# Mutating an antibody Fv against PTS sugar transporter subunit IIB

The target, PTS sugar transporter subunit IIB from Bacillota: MKIVLICYAGMSTSLLVNKMKKVAEERNLVLDIDAYAASEIHDVLDSVDVVLLGPQARYALNEVKKITDPKGIPAAVIDSVVYGLMNAKAVLDMALELIQNK

The starting antibody Fv: VH: QVQLVQSGAEVKKPGASVKVSCKASGYTFNIDAIHWVRQAPGQGLEWMGRILIVIGSTKYAPRLQDRVTMTRDTSTSTVYMELSSLRSEDTAVYYCARKDLKTQTFYWGQGTTVTVSS VL: DVVMTQSPLSLPVTLGQPASISCKSSQSVQYSAVISYLHWFQQRPGQSPRRLIYKASNRDSGVPDRFSGSGSGTDFTLKISRVEAEDVGVYYCMQTLHDPYTFGQGTRLEIK

Modelled complex:
Amino acid sequence: MKIVLICYAGMSTSLLVNKMKKVAEERNLVLDIDAYAASEIHDVLDSVDVVLLGPQARYALNEVKKITDPKGIPAAVIDSVVYGLMNAKAVLDMALELIQNK
Amino acid sequence: QVQLVQSGAEVKKPGASVKVSCKASGYTFNIDAIHWVRQAPGQGLEWMGRILIVIGSTKYAPRLQDRVTMTRDTSTSTVYMELSSLRSEDTAVYYCARKDLKTQTFYWGQGTTVTVSS
Amino acid sequence: DVVMTQSPLSLPVTLGQPASISCKSSQSVQYSAVISYLHWFQQRPGQSPRRLIYKASNRDSGVPDRFSGSGSGTDFTLKISRVEAEDVGVYYCMQTLHDPYTFGQGTRLEIK
């Protein structure tokens, strides 16, 4: 299962991704979790099961859905409070809930 | 191959509760949801709700939410559906089903007959 | 709740002839321009249901190509190009866009 986070151009969410990987390990889940800038969306969405957008990358949602909808891949924007607190558990839970819609 | 094996048939009186188990066997896929669907005799299918085994998150049909509880045991890959305050209308075959995230299909348990009679 | 209305409720068909089942939803079950969360299940006598068609038009693995699905929005159709004896059973449409998930009332297909 591959989870992709889309962030605002020039921003990195590597700390959030690393925290999410630790939560996945604690749950004995084998998940592939990566983050990319919004400018990279056309290069990275080939084999993805769910896409989460940071709140500052909300403007890219429609362009992401143009790629993800034909493939049946769910895409959604992370709540700004959850993202700002770096609440990795809540972000991972959101991804696991969204995958069910695939 | 994934199999869903349900607990055996139950006979209950009105006002009682029933708890049906559903064990996923084979090579565990623990991020899928387990759904519960029931079918009264000679009637159609009714979705009752679902649970995610890994996180315990639930969604229930609003018509049943006050009486249904779904729980799980992650160590055994088993889910439980409990329906309380039973009525004669709750007489049905209760199915658990796994939604395969790749194929979007439901793999079904064998069904559990619950009979509610005085 | 989204109401799923099937017609006909009883469908007697001669072997080898086509069959068509309609499913209408009280609200759109269309997620995007190309995806509707509308599915078709078959329940043979005495068996658990099985999926035939998912997302309006995609055949599940192992489903014969005589089964096809079409439609979008609120109007969907399941077609069987040539009915065989093994097709006897009850057919349900199901929507999974809106909570709670809901089924149609079923269409009983019988050989006459």

Binder residues carry the prefix H: (heavy chain) or L: (light chain), and unprefixed residues belong to the target. Numbering is sequential along each chain. All structures and outcomes here were computed predictions, with nothing measured.

The site was largely helical. The heavy chain met a nonpolar patch of Met1, Leu29, Leu96 and Ile99, along with polar Asp93, Glu97 and Gln100. The light chain's CDR-L1 loop lay against Asp69 and Pro70. Each candidate was made from the current lead and compared with it, beginning with the starting Fv.

## H:Phe29 to Arg and H:Ile55 to Arg

H:Phe29 in CDR-H1 had no lasting target contact, while H:Ile55 in CDR-H2 rested against Asp93. With arginine at both, the candidate ranked far worse and was dropped. No reliable complex was predicted, so contacts could not explain the result or single out either mutation.

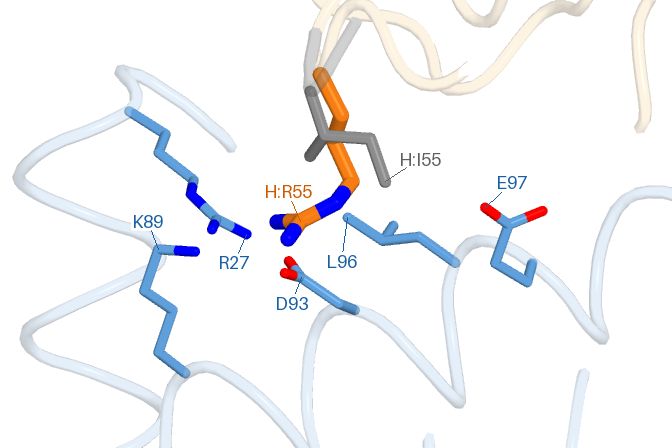
H:Ile55 to Arg, overlaid on the earlier design's pose near Arg27, Lys89, Asp93, Leu96 and Glu97, with the old side chain gray, the new one orange and target residues blue. Only one of the repeated predictions is pictured each time, with dashes for its possible hydrogen bonds; the text counts only contacts that most of the models share.

## H:Leu101 to Tyr and H:Gln104 to Gly

In CDR-H3, H:Leu101 touched Met1, Ile99 and Gln100, and H:Gln104 grazed Lys102. The double mutant scored above the starting Fv and became the current lead.

The tyrosine kept Met1 and Ile99 and exchanged Gln100 for Asp49, while the glycine still grazed Lys102. L:Tyr31 also gained contact with Asp69, and L:Ile35 with Lys71. A ring with a polar tip may suit a nonpolar patch bordered by an acid, although the two mutations were not separated here.

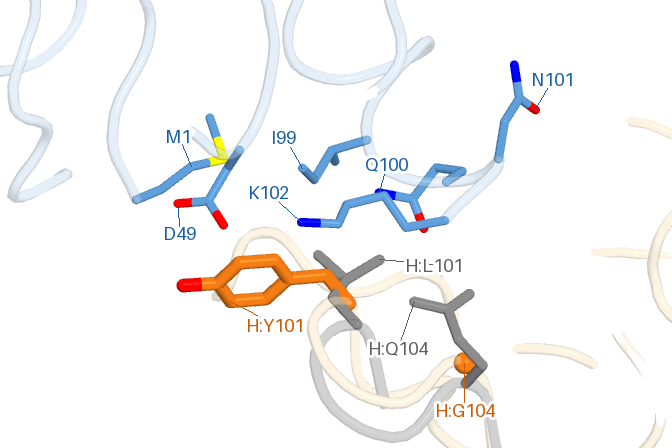
H:Leu101 to Tyr and H:Gln104 to Gly, with Met1, Asp49, Ile99, Gln100 and Lys102.

## H:Phe29 to Lys and H:Arg50 to Lys

H:Phe29 had no stable partner on the target, whereas H:Arg50 in CDR-H2 formed a salt bridge with Glu97. This candidate was a poorer predicted binder and was set aside. H:Lys29 found no partner either, and H:Lys50 hydrogen-bonded to Asn101 instead of pairing with Glu97. Lysine may lack the reach or geometry for that bridge, though a structural cost at H:29 was also possible.

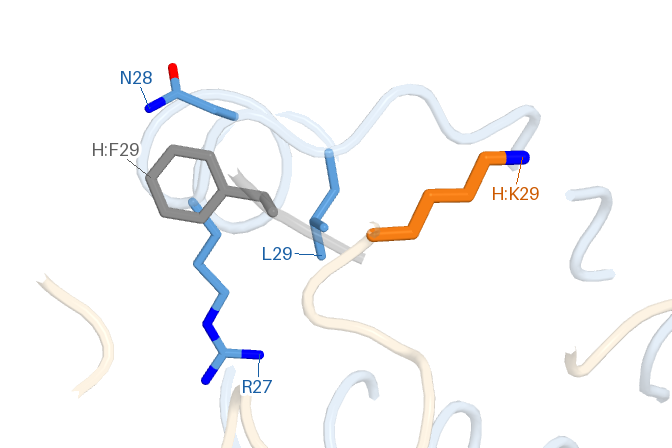
H:Phe29 to Lys, with Arg27, Asn28 and Leu29.

## H:Ala33 to Asn

H:Ala33 in CDR-H1 sat against Gln100 and hydrogen-bonded to it through the binder's backbone. Asparagine ranked worse, so alanine stayed. The new residue still touched Gln100, but the hydrogen bond was gone, suggesting that the larger side chain disturbed the backbone's close approach.

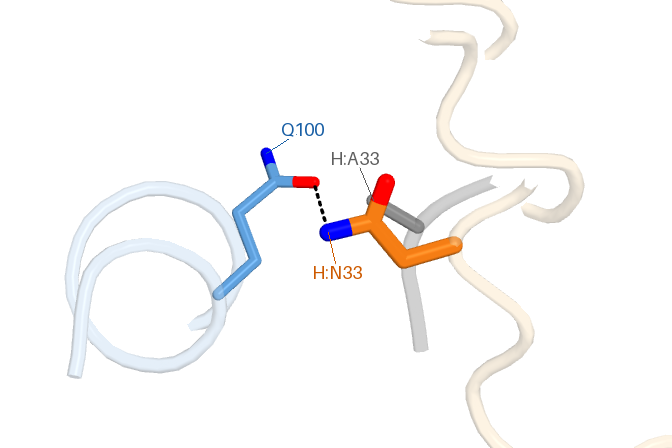
H:Ala33 to Asn beside Gln100.

## H:Ala33 to Ser and H:Tyr101 to Leu

H:Ala33 held Gln100, and H:Tyr101 contacted Met1, Asp49 and Ile99. The pair of mutations scored below the current lead and was not kept.

Serine preserved the backbone bond to Gln100 and added a hydrogen bond of its own. Leucine touched Gln100 in place of Asp49, and L:Ile35 lost Lys71. Removing the tyrosine plausibly outweighed the added bond, but serine was not tested alone.

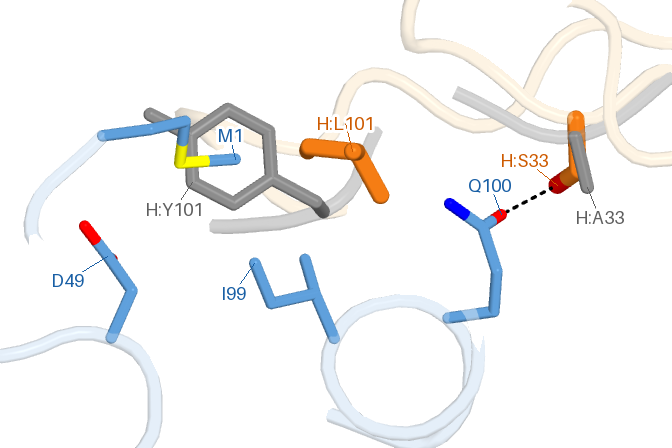
H:Tyr101 to Leu and H:Ala33 to Ser, with Met1, Asp49, Ile99 and Gln100.

## H:Tyr101 to Met

Here the only change was to the ring lying against Met1, Asp49 and Ile99. Methionine gave a poorer predicted binder, and tyrosine remained. The new side chain touched Ile99 and Gln100 but neither Met1 nor Asp49, so a flexible nonpolar chain apparently could not cover the same surface.

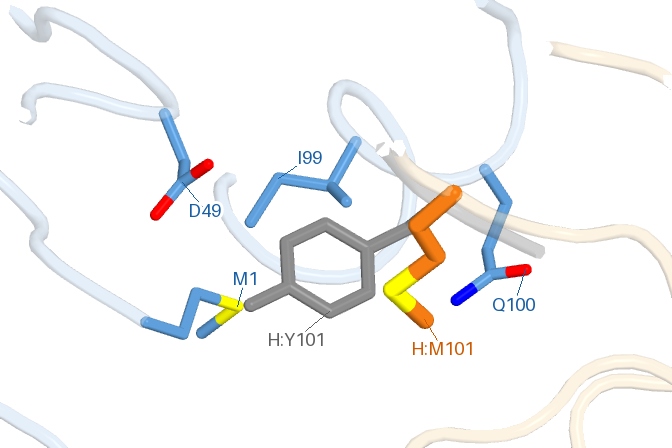
H:Tyr101 to Met among Met1, Asp49, Ile99 and Gln100.

## H:Ala33 to Val and H:Leu52 to Phe

Both original residues touched Gln100, and H:Leu52 in CDR-H2 also met Leu96 and Glu97. Enlarging them together produced a candidate that ranked far worse and was discarded.

Phenylalanine kept leucine's partners, but valine lost the backbone bond to Gln100, and H:Arg50 lost its bridge to Glu97. A new hydrogen bond from H:Asn30 to the Arg27 backbone and a salt bridge from H:Lys102 to Asp49 did not compensate. The added bulk probably shifted a closely fitted region.

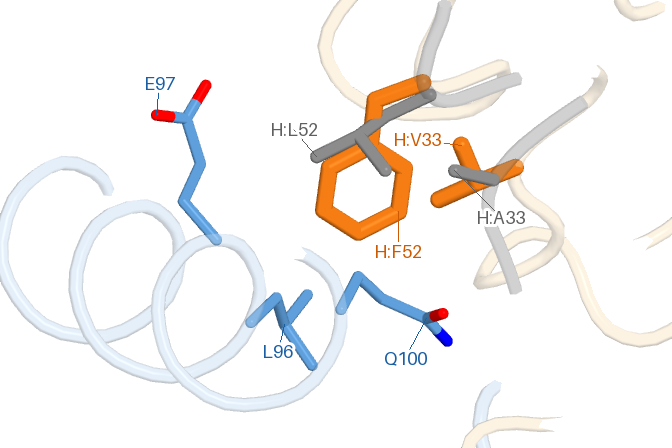
H:Leu52 to Phe and H:Ala33 to Val, with Leu96, Glu97 and Gln100.

## H:Tyr101 to Glu and L:Val34 to Ile

H:Tyr101 spanned Met1, Asp49 and Ile99, while L:Val34 in CDR-L1 leaned on Pro70. The candidate scored far below the current lead, which stood. Its placement on the target was uncertain. Repulsion between glutamate and Asp49 was a plausible cause, but this pair could not exclude an effect of the isoleucine.

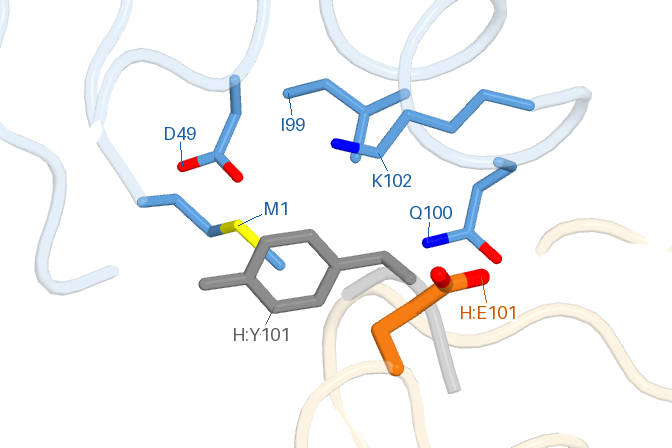
H:Tyr101 to Glu, with Met1, Asp49, Ile99, Gln100 and Lys102.

## L:Tyr31 to Asn and L:Ser32 to Asn

In CDR-L1, L:Tyr31 lay against Asp69 and Gly72, and L:Ser32 touched Asp69 and hydrogen-bonded to its backbone. The candidate was a better predicted binder, and both asparagines passed into the current lead.

L:Asn31 took over the bond to the Asp69 backbone, while L:Asn32 only brushed that residue. L:Ala33 settled onto Asp69 and Pro70, and L:Ile35 onto Pro70. Meanwhile, H:Lys99 lost a bond to the Gln100 backbone, and L:Tyr37 its packing against Lys102. A smaller polar residue at L:31 may have let the loop sit closer.

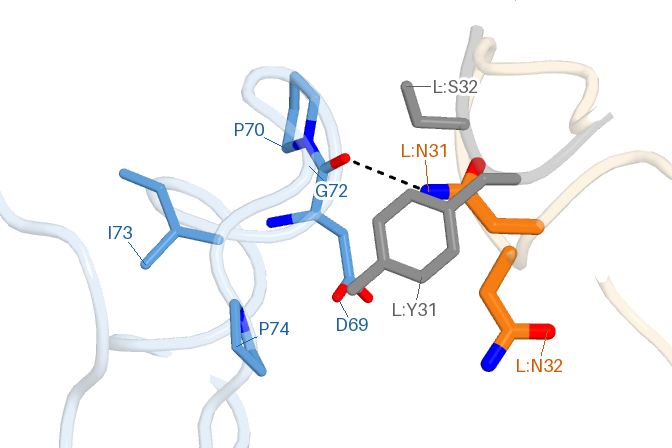
L:Tyr31 to Asn and L:Ser32 to Asn, with Asp69, Pro70, Gly72, Ile73 and Pro74.

## L:Asn31 to Tyr

This reversion replaced the asparagine bonded to the Asp69 backbone, leaving L:Asn32 in place. It ranked far worse and was dropped.

The tyrosine merely grazed Lys65, and the recently gained contacts of L:Ala33 and L:Ile35 disappeared, although L:Asn32 now rested on Asp69 and L:Tyr37 bonded to the Asn101 backbone. The single mutation showed that L:Asn31 mattered in this background, probably by seating the loop.

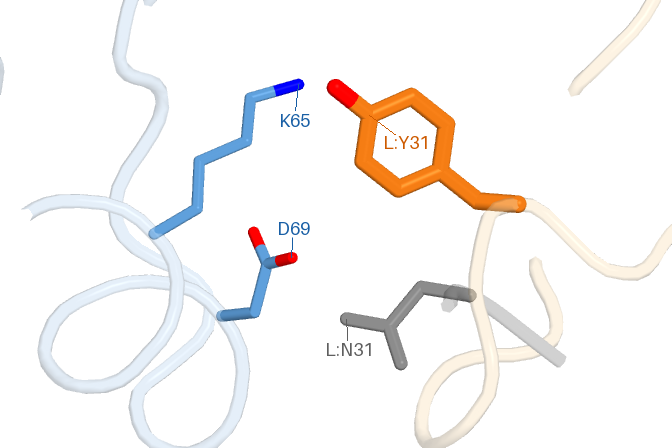
L:Asn31 to Tyr near Lys65 and Asp69.

## H:Ser57 to Pro and H:Lys99 to Gln

H:Ser57 in CDR-H2 hydrogen-bonded to Glu97, and H:Lys99 in CDR-H3 had only marginal contact with Lys102. The result was a far poorer predicted binder, and neither mutation was kept. No dependable binding mode emerged. Proline has neither a hydroxyl nor a backbone NH to offer Glu97, which may have mattered, though the glutamine could also have contributed.

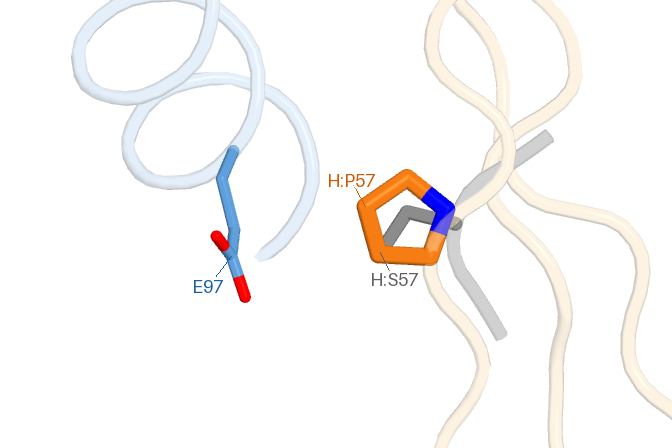
H:Ser57 to Pro beside Glu97.

## H:Val54 to Glu and L:Tyr37 to Thr

H:Val54 in CDR-H2 nestled against Arg27 and Leu29, while L:Tyr37 in CDR-L1 skimmed Gly72, Asn101 and Lys102. This candidate scored far below the current lead and went no further. It could not be placed with confidence. A charge beside nonpolar Leu29, or the loss of a ring supporting the light-chain loop, might have been responsible.

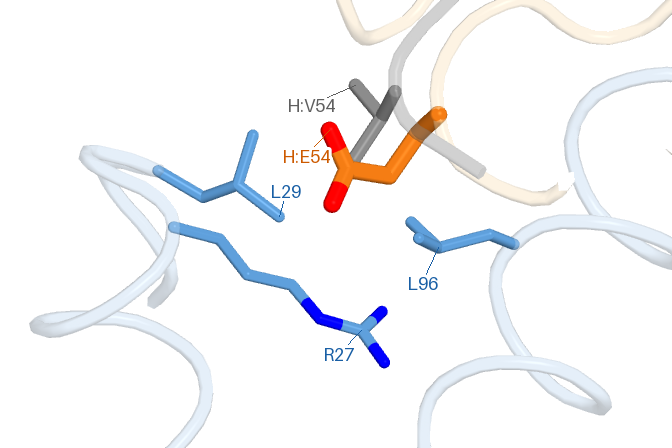
H:Val54 to Glu, with Arg27, Leu29 and Leu96.

## H:Tyr101 to Leu and L:Asn31 to Tyr

In the current lead, H:Tyr101 touched Met1 and Ile99 and hydrogen-bonded to the Met1 backbone, while L:Asn31 bonded to the Asp69 backbone. Restoring both starting residues ranked worse, so the lead was unchanged.

Leucine contacted Ile99 and Gln100, and L:Tyr31 only brushed Asp69 and Gly72. L:Ala33 again lost Asp69 and Pro70, and L:Ile35 lost Pro70. The drop was smaller than with L:Asn31 to Tyr alone, perhaps because H:Lys99 and L:Asn32 gained bonds to the backbones of Gln100 and Asp69, respectively. The effects of mutations need not simply add.

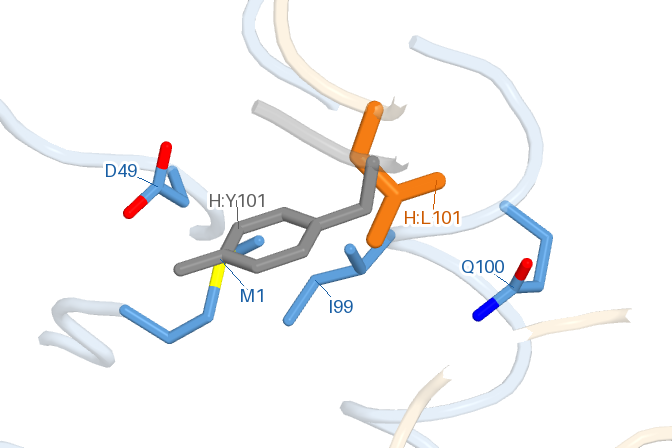
H:Tyr101 to Leu, with Met1, Asp49, Ile99 and Gln100.

## H:Ile31 to Met and L:Ala33 to Arg

H:Ile31 in CDR-H1 covered Met1, Leu29 and Leu96, and its backbone bonded to Gln100. L:Ala33 touched Asp69 and Pro70. With both lengthened, the candidate ranked far worse and was set aside.

Methionine kept Leu29 and the backbone bond but traded Met1 and Leu96 for the target's Leu31. Arginine found no lasting partner. L:Asn31 and L:Ile35 lost their contacts, while L:Asn32 engaged Asp69 and L:Val34 met Pro70. Both regions seemed to fit less well, so either mutation could have been costly.

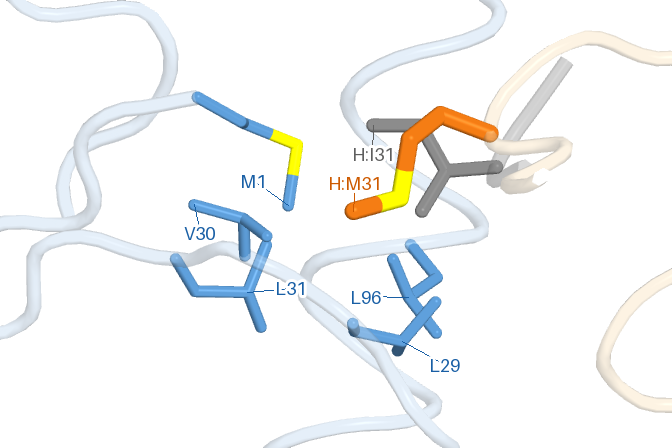
H:Ile31 to Met, with the target's Met1, Leu29, Val30, Leu31 and Leu96.

## H:Ile53 to Pro

H:Ile53 in CDR-H2 made no persistent contact with the target. Proline scored above the current lead and was carried forward. It made no such contact either, but neighbouring H:Leu52 gained Leu96 and lost Gln100. The contacts did not clearly explain the gain; proline's restricted backbone may have favored a useful loop shape.

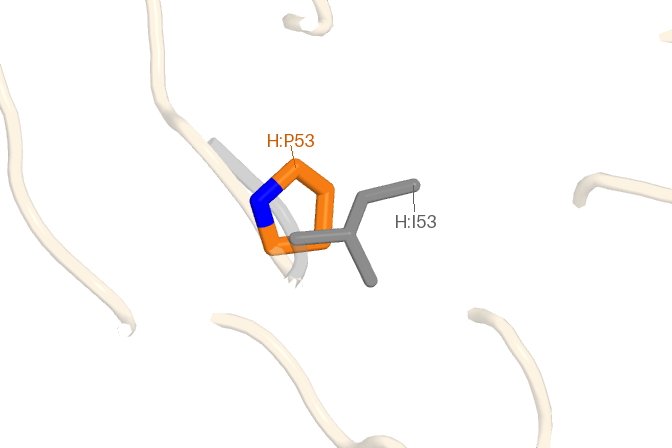
H:Ile53 to Pro, with no target residue close enough to be drawn.

## H:Tyr101 to Glu

H:Tyr101 lay against Met1, Asp49 and Ile99 and bonded to the Met1 backbone. Glutamate alone made a far poorer predicted binder and was not kept. No reliable complex emerged, as when it was paired with L:Val34 to Ile. It probably both removed the ring's packing and put a negative charge near Asp49.

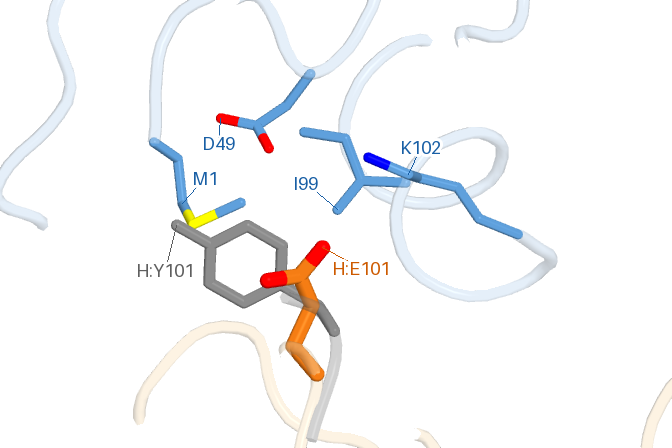
H:Tyr101 to Glu, with Met1, Asp49, Ile99 and Lys102.

## The final design

The best design overall: VH: QVQLVQSGAEVKKPGASVKVSCKASGYTFNIDAIHWVRQAPGQGLEWMGRILPVIGSTKYAPRLQDRVTMTRDTSTSTVYMELSSLRSEDTAVYYCARKDYKTGTFYWGQGTTVTVSS VL: DVVMTQSPLSLPVTLGQPASISCKSSQSVQNNAVISYLHWFQQRPGQSPRRLIYKASNRDSGVPDRFSGSGSGTDFTLKISRVEAEDVGVYYCMQTLHDPYTFGQGTRLEIK

It ranked far better than the starting Fv and carried H:Ile53 to Pro, H:Leu101 to Tyr, H:Gln104 to Gly, L:Tyr31 to Asn and L:Ser32 to Asn. Its interface was predicted with confidence and included a salt bridge from H:Lys102 to Asp49.

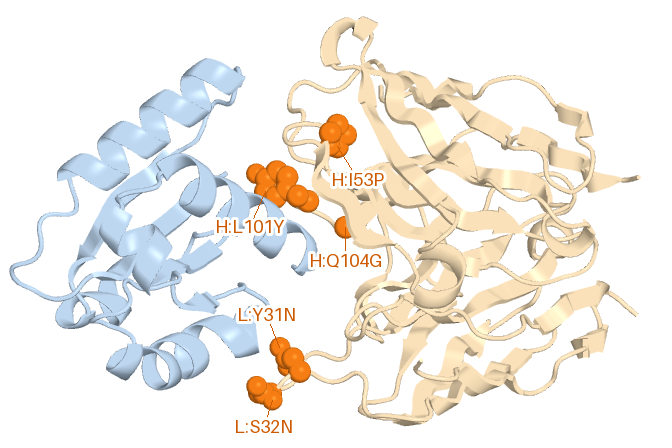
The final complex, with the target pale blue, the binder pale orange and side chains that differ from the start as orange spheres.

## What this target wants from a binder

The predictions favored nonpolar cover for Met1, Leu29, Leu96 and Ile99, supplied by H:Ile31, H:Leu52, H:Val54 and H:Tyr101. The evidence was clearest at H:101, where tyrosine combined ring packing with a hydrogen bond and outranked both methionine and glutamate in single mutations.

They also favored keeping the polar anchors: a small residue at H:33 for the backbone bond to Gln100, and H:Arg50 and H:Ser57 facing Glu97, though these two were changed only alongside other mutations. Proline was preferred at H:53, and asparagine at L:31, with L:Ala33 and L:Ile35 lying against the stretch from Asp69 to Lys71.

The predictions argued against an acid at H:101, added bulk at H:33 and tyrosine at L:31. Less certainly, since these came from paired mutations, they disfavored charged side chains at the packing positions H:54, H:55 and L:33.